Researcher: What surface of the target does the binder cover?

Modeller: It covers one face of a helix, the loop that follows it and a nearby strand's end on a phage tail terminator-like protein from Sneathiella. All structures and binding outcomes here are computed predictions, with none measured experimentally.

Researcher: The target's sequence is: MSYRRIRAALDQSLQDFSGPEIVFPSTAYKPAHGQDYIEVDFNPGTAKSVFLGPSVDREYRGELLLSIRARTVYAAIEIADQLRAHFAPGTVLAFEGLKVTVENSRLGKNRGGVKFVALPLSVNWRSYF

The starting minibinder, 94 residues long, is: HSFKEAKKLLRKLLKKFKAKFGNKLSASSQKKLIYRIQYADSIEEDDVDRLLVLVRLVKKFFKDNGMDDKIKKNKELKKIWKDVKKLAKELKKS

Backbone model:
């Protein structure tokens, strides 16, 4: 069990999303000029001991950071609403015996420029292993 | 290593499949195929879990688009896909 498996579960779910193009890190690919897209960063947090049983799982928490790139703030907000619905609170993602639970999501402030916005959506997750 | 070979064959499979059958897919499915190619390019060395995600998504993609029989009839794609599935099994056990 590892953070790589958590990331894999999240990646699998993202590829089922029917909105704009998903751009994963470390690719040379660049979307066509002016196209909306979503950049993905996996940001694991800290692990905690969970208090039950002699084989105590640790609680792992973190965020899936989705930077929504679009021509307008309005378009970016619409994409954010679609992503929040896809990652609704309580959603459970299963991958190779690991479960990842979506806790919530938080929309941040535009961090982009005049012609191309960058609206961050933080999807907070947890997993036990 | 089995990982490097599996990644190499997956990339080859997707590119050759796109060249042969890409035009026969819906616009939505063509977009999904491009996403699979991007995901293959993003997989870091020895990230077996991401490689296994890609294999499962490619298997689902072929099934959802009714392409299983067409792949079986194409000798080159059939062999590459068979080899990818064998390597994925080996990686899952290690």

With that as the baseline, meaning the best design so far, what does Y39W/D47E do?

Modeller: It is predicted to weaken binding. Y39, in binder helix 2, hydrogen-bonds to target D11 and rests against target Q15 and F24, while the binder's loop residue D47 forms a salt bridge with target R7. The variant has no reliable placement on the target, and neither mutation can be blamed alone.

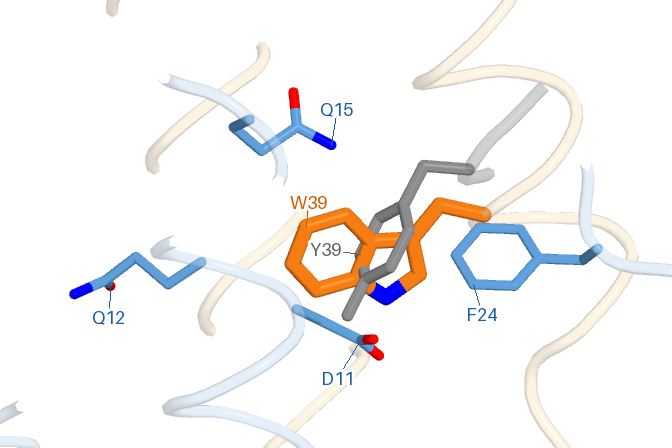
Y39W beside target D11, Q12, Q15 and F24, with the old side chain gray, the new one orange and target residues blue. Only one of the repeated predictions is pictured each time, with dashes for its possible hydrogen bonds; the text counts only contacts that most of the models share.

Researcher: What about L57A, in helix 3?

Modeller: It is predicted to strengthen binding and joins the baseline. Leucine lies against target Q12 and Q15, whereas alanine only grazes Q15. Binder Y35 trades its contacts with target P20 and E21 for target Q15 and F24, and binder I34 meets target Y29. A smaller side chain may let helix 2 settle differently.

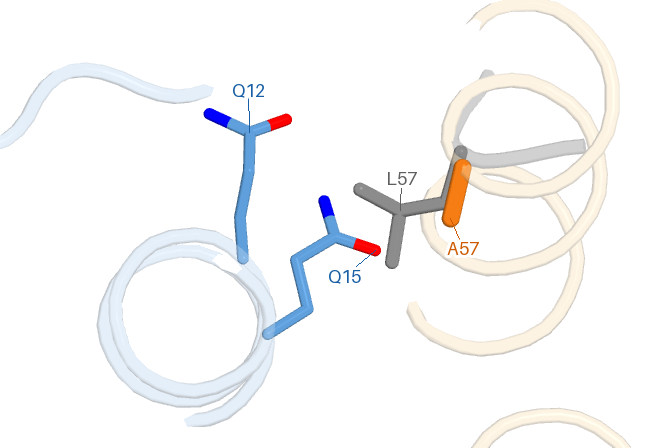
L57A with target Q12 and Q15.

Researcher: And Y39F/V53F?

Modeller: That pair is expected to reduce affinity greatly, leaving no dependable binding arrangement. F39 lacks the hydroxyl for bonding to target D11. V53, in binder helix 3, nestles among target A8, D11, Q12 and F95, where a ring may not fit. Either mutation could be responsible.

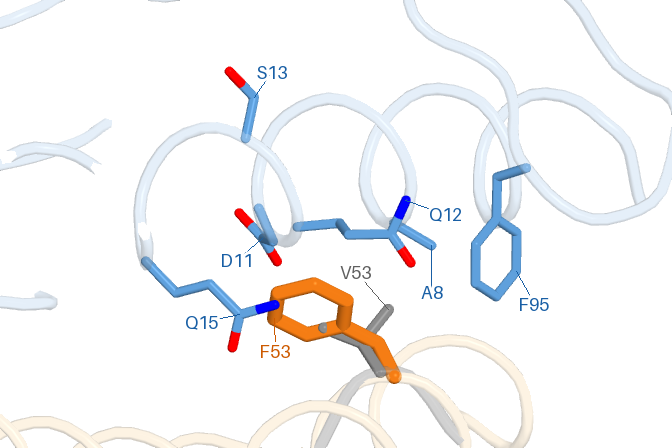
V53F laid onto the earlier design's pose, with target A8, D11, Q12, S13, Q15 and F95.

Researcher: How does R50I fare?

Modeller: It is predicted to be very harmful. R50, in binder helix 3, forms a salt bridge with target D11 while lying against the like-charged target R7. Isoleucine removes both attraction and repulsion and adds a branched, nonpolar group. The variant cannot be placed confidently, so the cause is unclear.

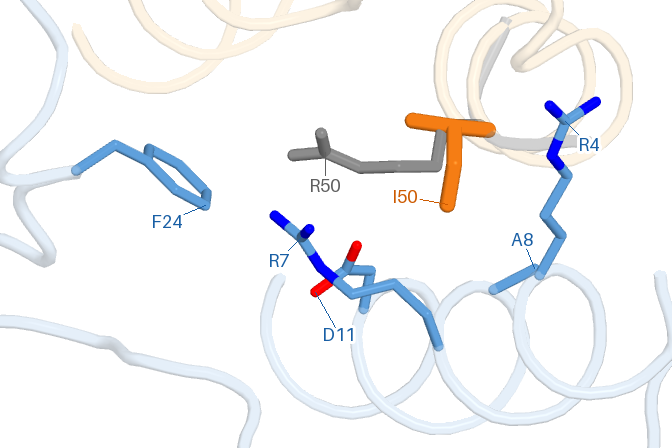
R50I with target R4, R7, A8, D11 and F24.

Researcher: What happens with Y39V?

Modeller: Binding is predicted to weaken sharply, with no trustworthy pose. Valine has neither the hydroxyl that bonds to target D11 nor the ring that meets target F24, which suggests that tyrosine's reach and chemistry anchor this region.

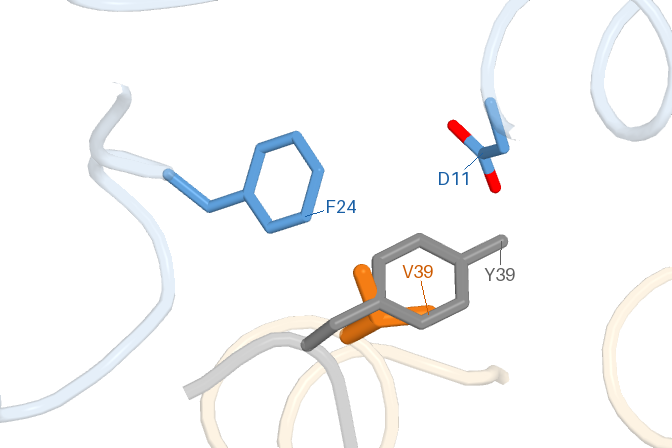
Y39V with target D11 and F24.

Researcher: And K31R, in helix 2?

Modeller: It is predicted to be harmless but no help, so the baseline keeps lysine. Lysine only brushes target E21, and arginine finds no lasting partner, although binder A57 sits more closely against target Q15. The position seems peripheral.

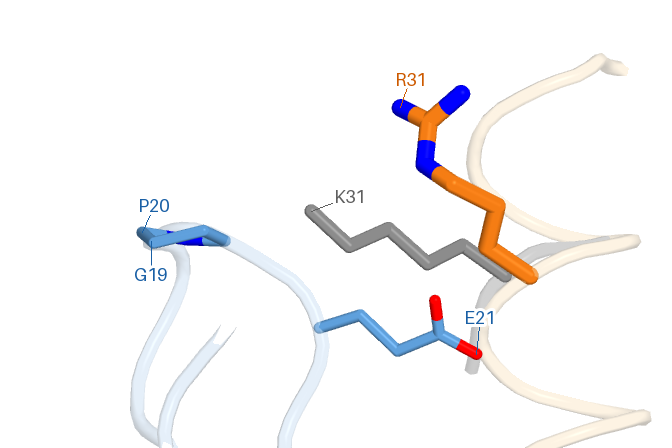
K31R with target G19, P20 and E21.

Researcher: What does Q38N/R50A do?

Modeller: It is expected to enhance affinity, and both mutations join L57A in the baseline. In binder helix 2, Q38 hydrogen-bonds to the backbone of target I22 and F24 and touches V23, T27 and Y29; the shorter N38 keeps only Y29. Binder A50 has no steady contact. Target R4 gains a salt bridge with binder E44 and loses its bond to binder D46's backbone.

Removing a positive charge beside target R7 may help, but isoleucine does that too. Alanine's small size, its fondness for helices or the accompanying Q38N could make the difference, so neither mutation gets the credit alone.

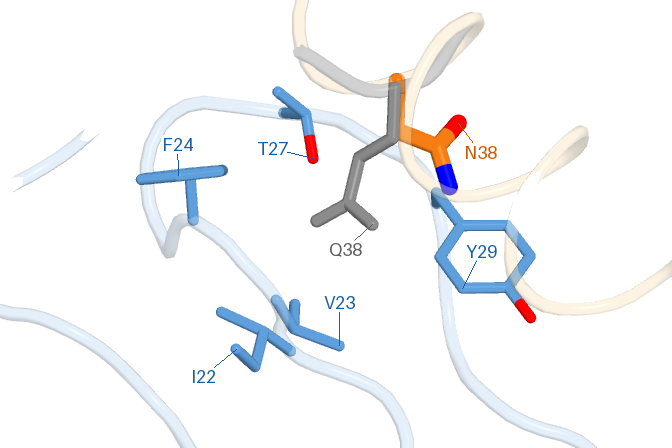
Q38N with target I22, V23, F24, T27 and Y29.

Researcher: How about L52R, in helix 3?

Modeller: It is predicted to weaken binding. Leucine hardly reaches target F95. Arginine forms a salt bridge with target E96, but K92 in binder helix 5 loses its own bridge to that residue. The new pairing apparently just displaces an existing one.

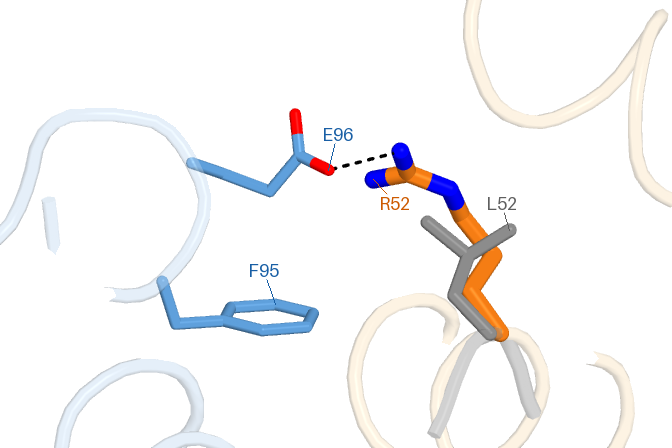
L52R with target F95 and E96.

Researcher: And E44Y, in the binder's loop?

Modeller: That is predicted to be harmful. Glutamate pairs with target R4, while tyrosine makes no stable contact. A negative charge probably suits this arginine-rich end of the target helix better than a neutral ring.

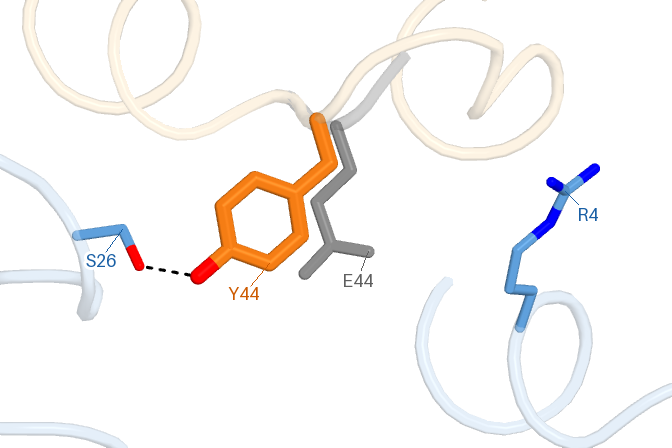
E44Y with target R4 and S26.

Researcher: What comes of Y39N?

Modeller: Affinity is expected to fall steeply. Asparagine gives up the hydrogen bond to target D11, bonding instead to target T27 and the backbone of I22 and F24, and touching V23. The binder shifts: its D41 pairs with target R7, its I34 leaves target Y29, and its Y35 moves from target Q15 and I22 to E21 and Y29. These new contacts seem unable to replace tyrosine's fit.

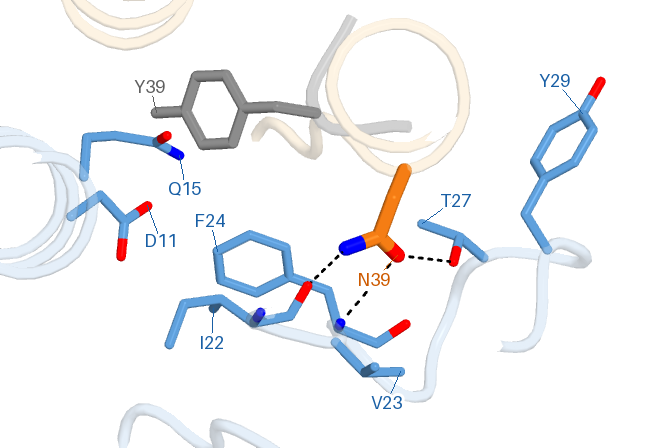
Y39N with target D11, Q15, I22, V23, F24, T27 and Y29.

Researcher: What about A57Y?

Modeller: It is predicted to weaken binding greatly. Both side chains lie against target Q15, but binder D47 loses a salt bridge with target R4. The local contacts explain little. Since alanine also outperforms leucine, bulk here may keep helix 3 from seating well.

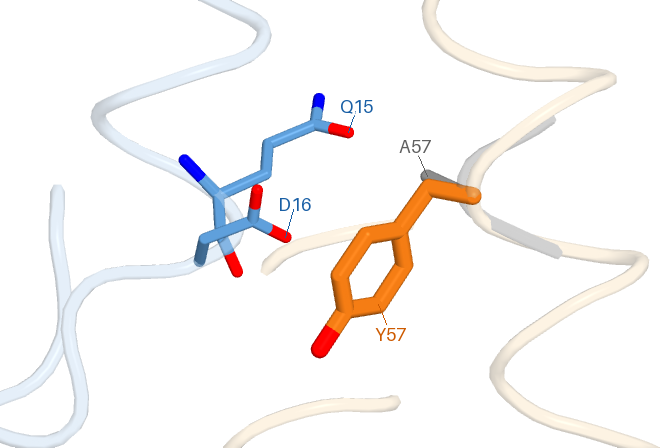
A57Y with target Q15 and D16.

Researcher: And D47F?

Modeller: It is predicted to be very harmful. Phenylalanine lies against target R4 and R7 but cannot keep aspartate's salt bridge with R4. Binder E44 switches from target R4 to R7, binder D46 regains its backbone bond to R4, and binder D49 loses its packing with target R5. Charge pairing appears to matter more here than added surface.

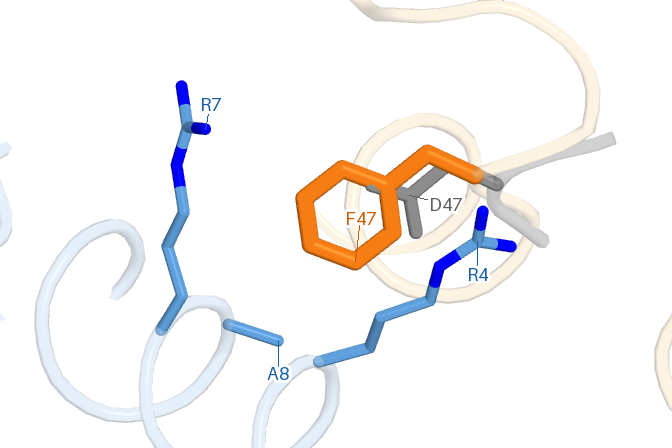
D47F with target R4, R7 and A8.

Researcher: How does N38L compare?

Modeller: It is expected to reduce affinity. Leucine keeps asparagine's contact with target Y29 and adds V23 and F24, while binder Y35 gains a bond to target D11's backbone. These gains do not explain the outcome.

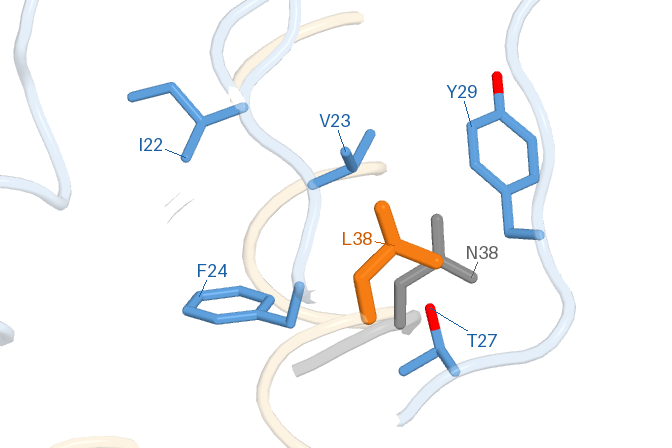
N38L with target I22, V23, F24, T27 and Y29.

Researcher: What does D41E/R56D do?

Modeller: Together they are predicted to weaken binding. Either acid at position 41, in helix 2, only skims target T27. In helix 3, R56 pairs with target E96, whereas aspartate merely grazes target Q12. Binder Y35 gains contacts with target D11 and L14, but binder E44 and D47 lose their bridges to target R4, and binder D49 its packing with target R5. The charge reversal is a plausible cause, though it is not isolated.

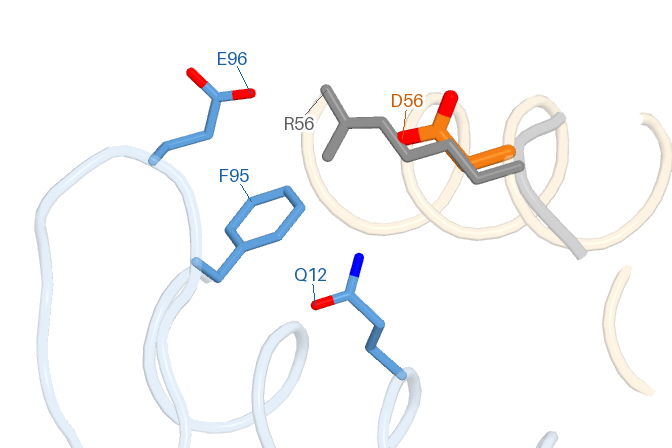
R56D with target Q12, F95 and E96.

Researcher: And L52W?

Modeller: It is predicted to be harmful. Like leucine, tryptophan only brushes target F95, and it scarcely reaches E96. Binder R56 gains a hydrogen bond to target Q12, and binder D46's backbone bonds to target R4, so the contacts offer no clear reason.

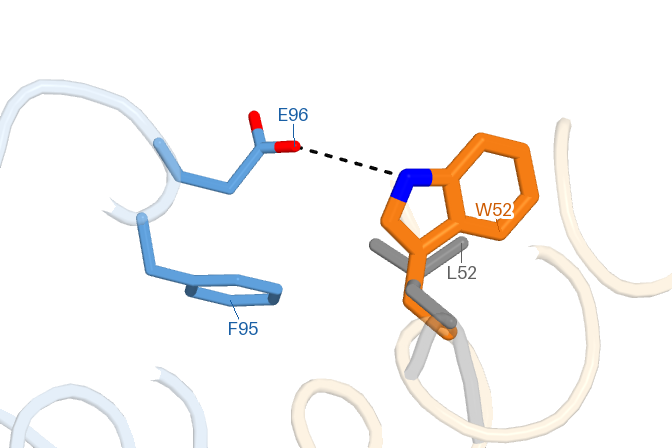
L52W with target F95 and E96.

Researcher: What about Y39N/D49W?

Modeller: A large reduction in affinity is expected. Binder N39 loses the bond to target D11 and only grazes F24 and T27, while binder Y35 leaves target Q15. In helix 3, W49 spreads over target R4, R5, F95 and E96 but forfeits aspartate's salt bridge with R5. Y39N is already predicted to be very harmful alone, so the effect of D49W is uncertain.

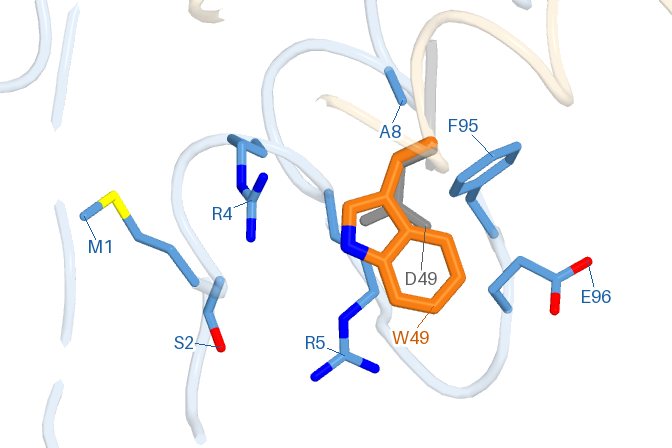
D49W with target M1, S2, R4, R5, A8, F95 and E96.

Researcher: How does Y35Q, in helix 2, fare?

Modeller: It is predicted to strengthen binding greatly and joins the baseline. Tyrosine rests against target Q15, I22 and F24. Glutamine stays against I22 and F24 and adds hydrogen bonds to Q15 and the I22 backbone. Its flexible amide probably satisfies polar groups that the ring only covers.

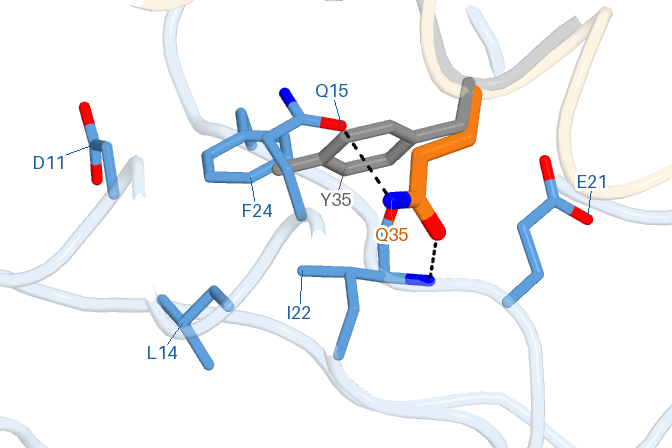
Y35Q with target D11, L14, Q15, E21, I22 and F24.

Researcher: Which design is best overall?

Modeller: Y35Q/Q38N/R50A/L57A, which has a confidently modelled interface and is predicted to bind far more strongly than the starting design. Its sequence is: HSFKEAKKLLRKLLKKFKAKFGNKLSASSQKKLIQRINYADSIEEDDVDALLVLVRAVKKFFKDNGMDDKIKKNKELKKIWKDVKKLAKELKKS

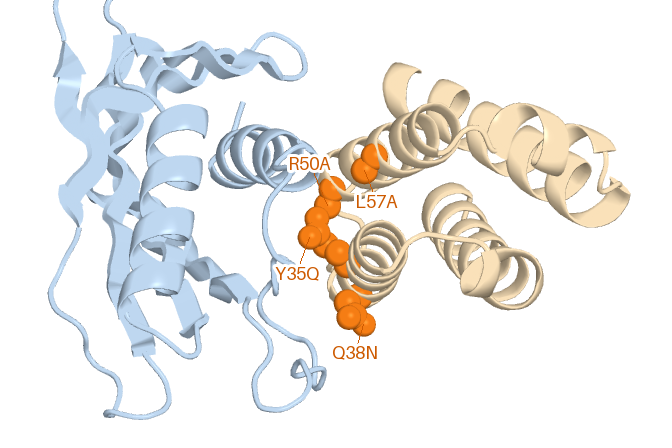
The whole final complex, with the target pale blue, the binder pale orange and side chains that differ from the start as orange spheres.

Researcher: So what does this target want from a binder?

Modeller: On binder helix 2, the predictions favor tyrosine at 39, spanning target D11 and F24, and glutamine at 35, bonding to target Q15 and the I22 backbone. At binder position 38, beside target Y29, they prefer asparagine to leucine.

On helix 3, they favor small side chains facing the target helix: alanine at 57, the retained valine at 53, and alanine at 50, at least alongside N38. The favored design also matches charges, with binder E44, D47 and D49 near target R4 and R5, and binder R56 and K92 at target E96.

They argue against replacing binder Y39, putting bulk at 57 or isoleucine at 50, exchanging the loop acids at 44 and 47 for aromatic rings, and placing arginine or tryptophan at 52. Extra contact alone does not reliably improve predicted binding on this surface.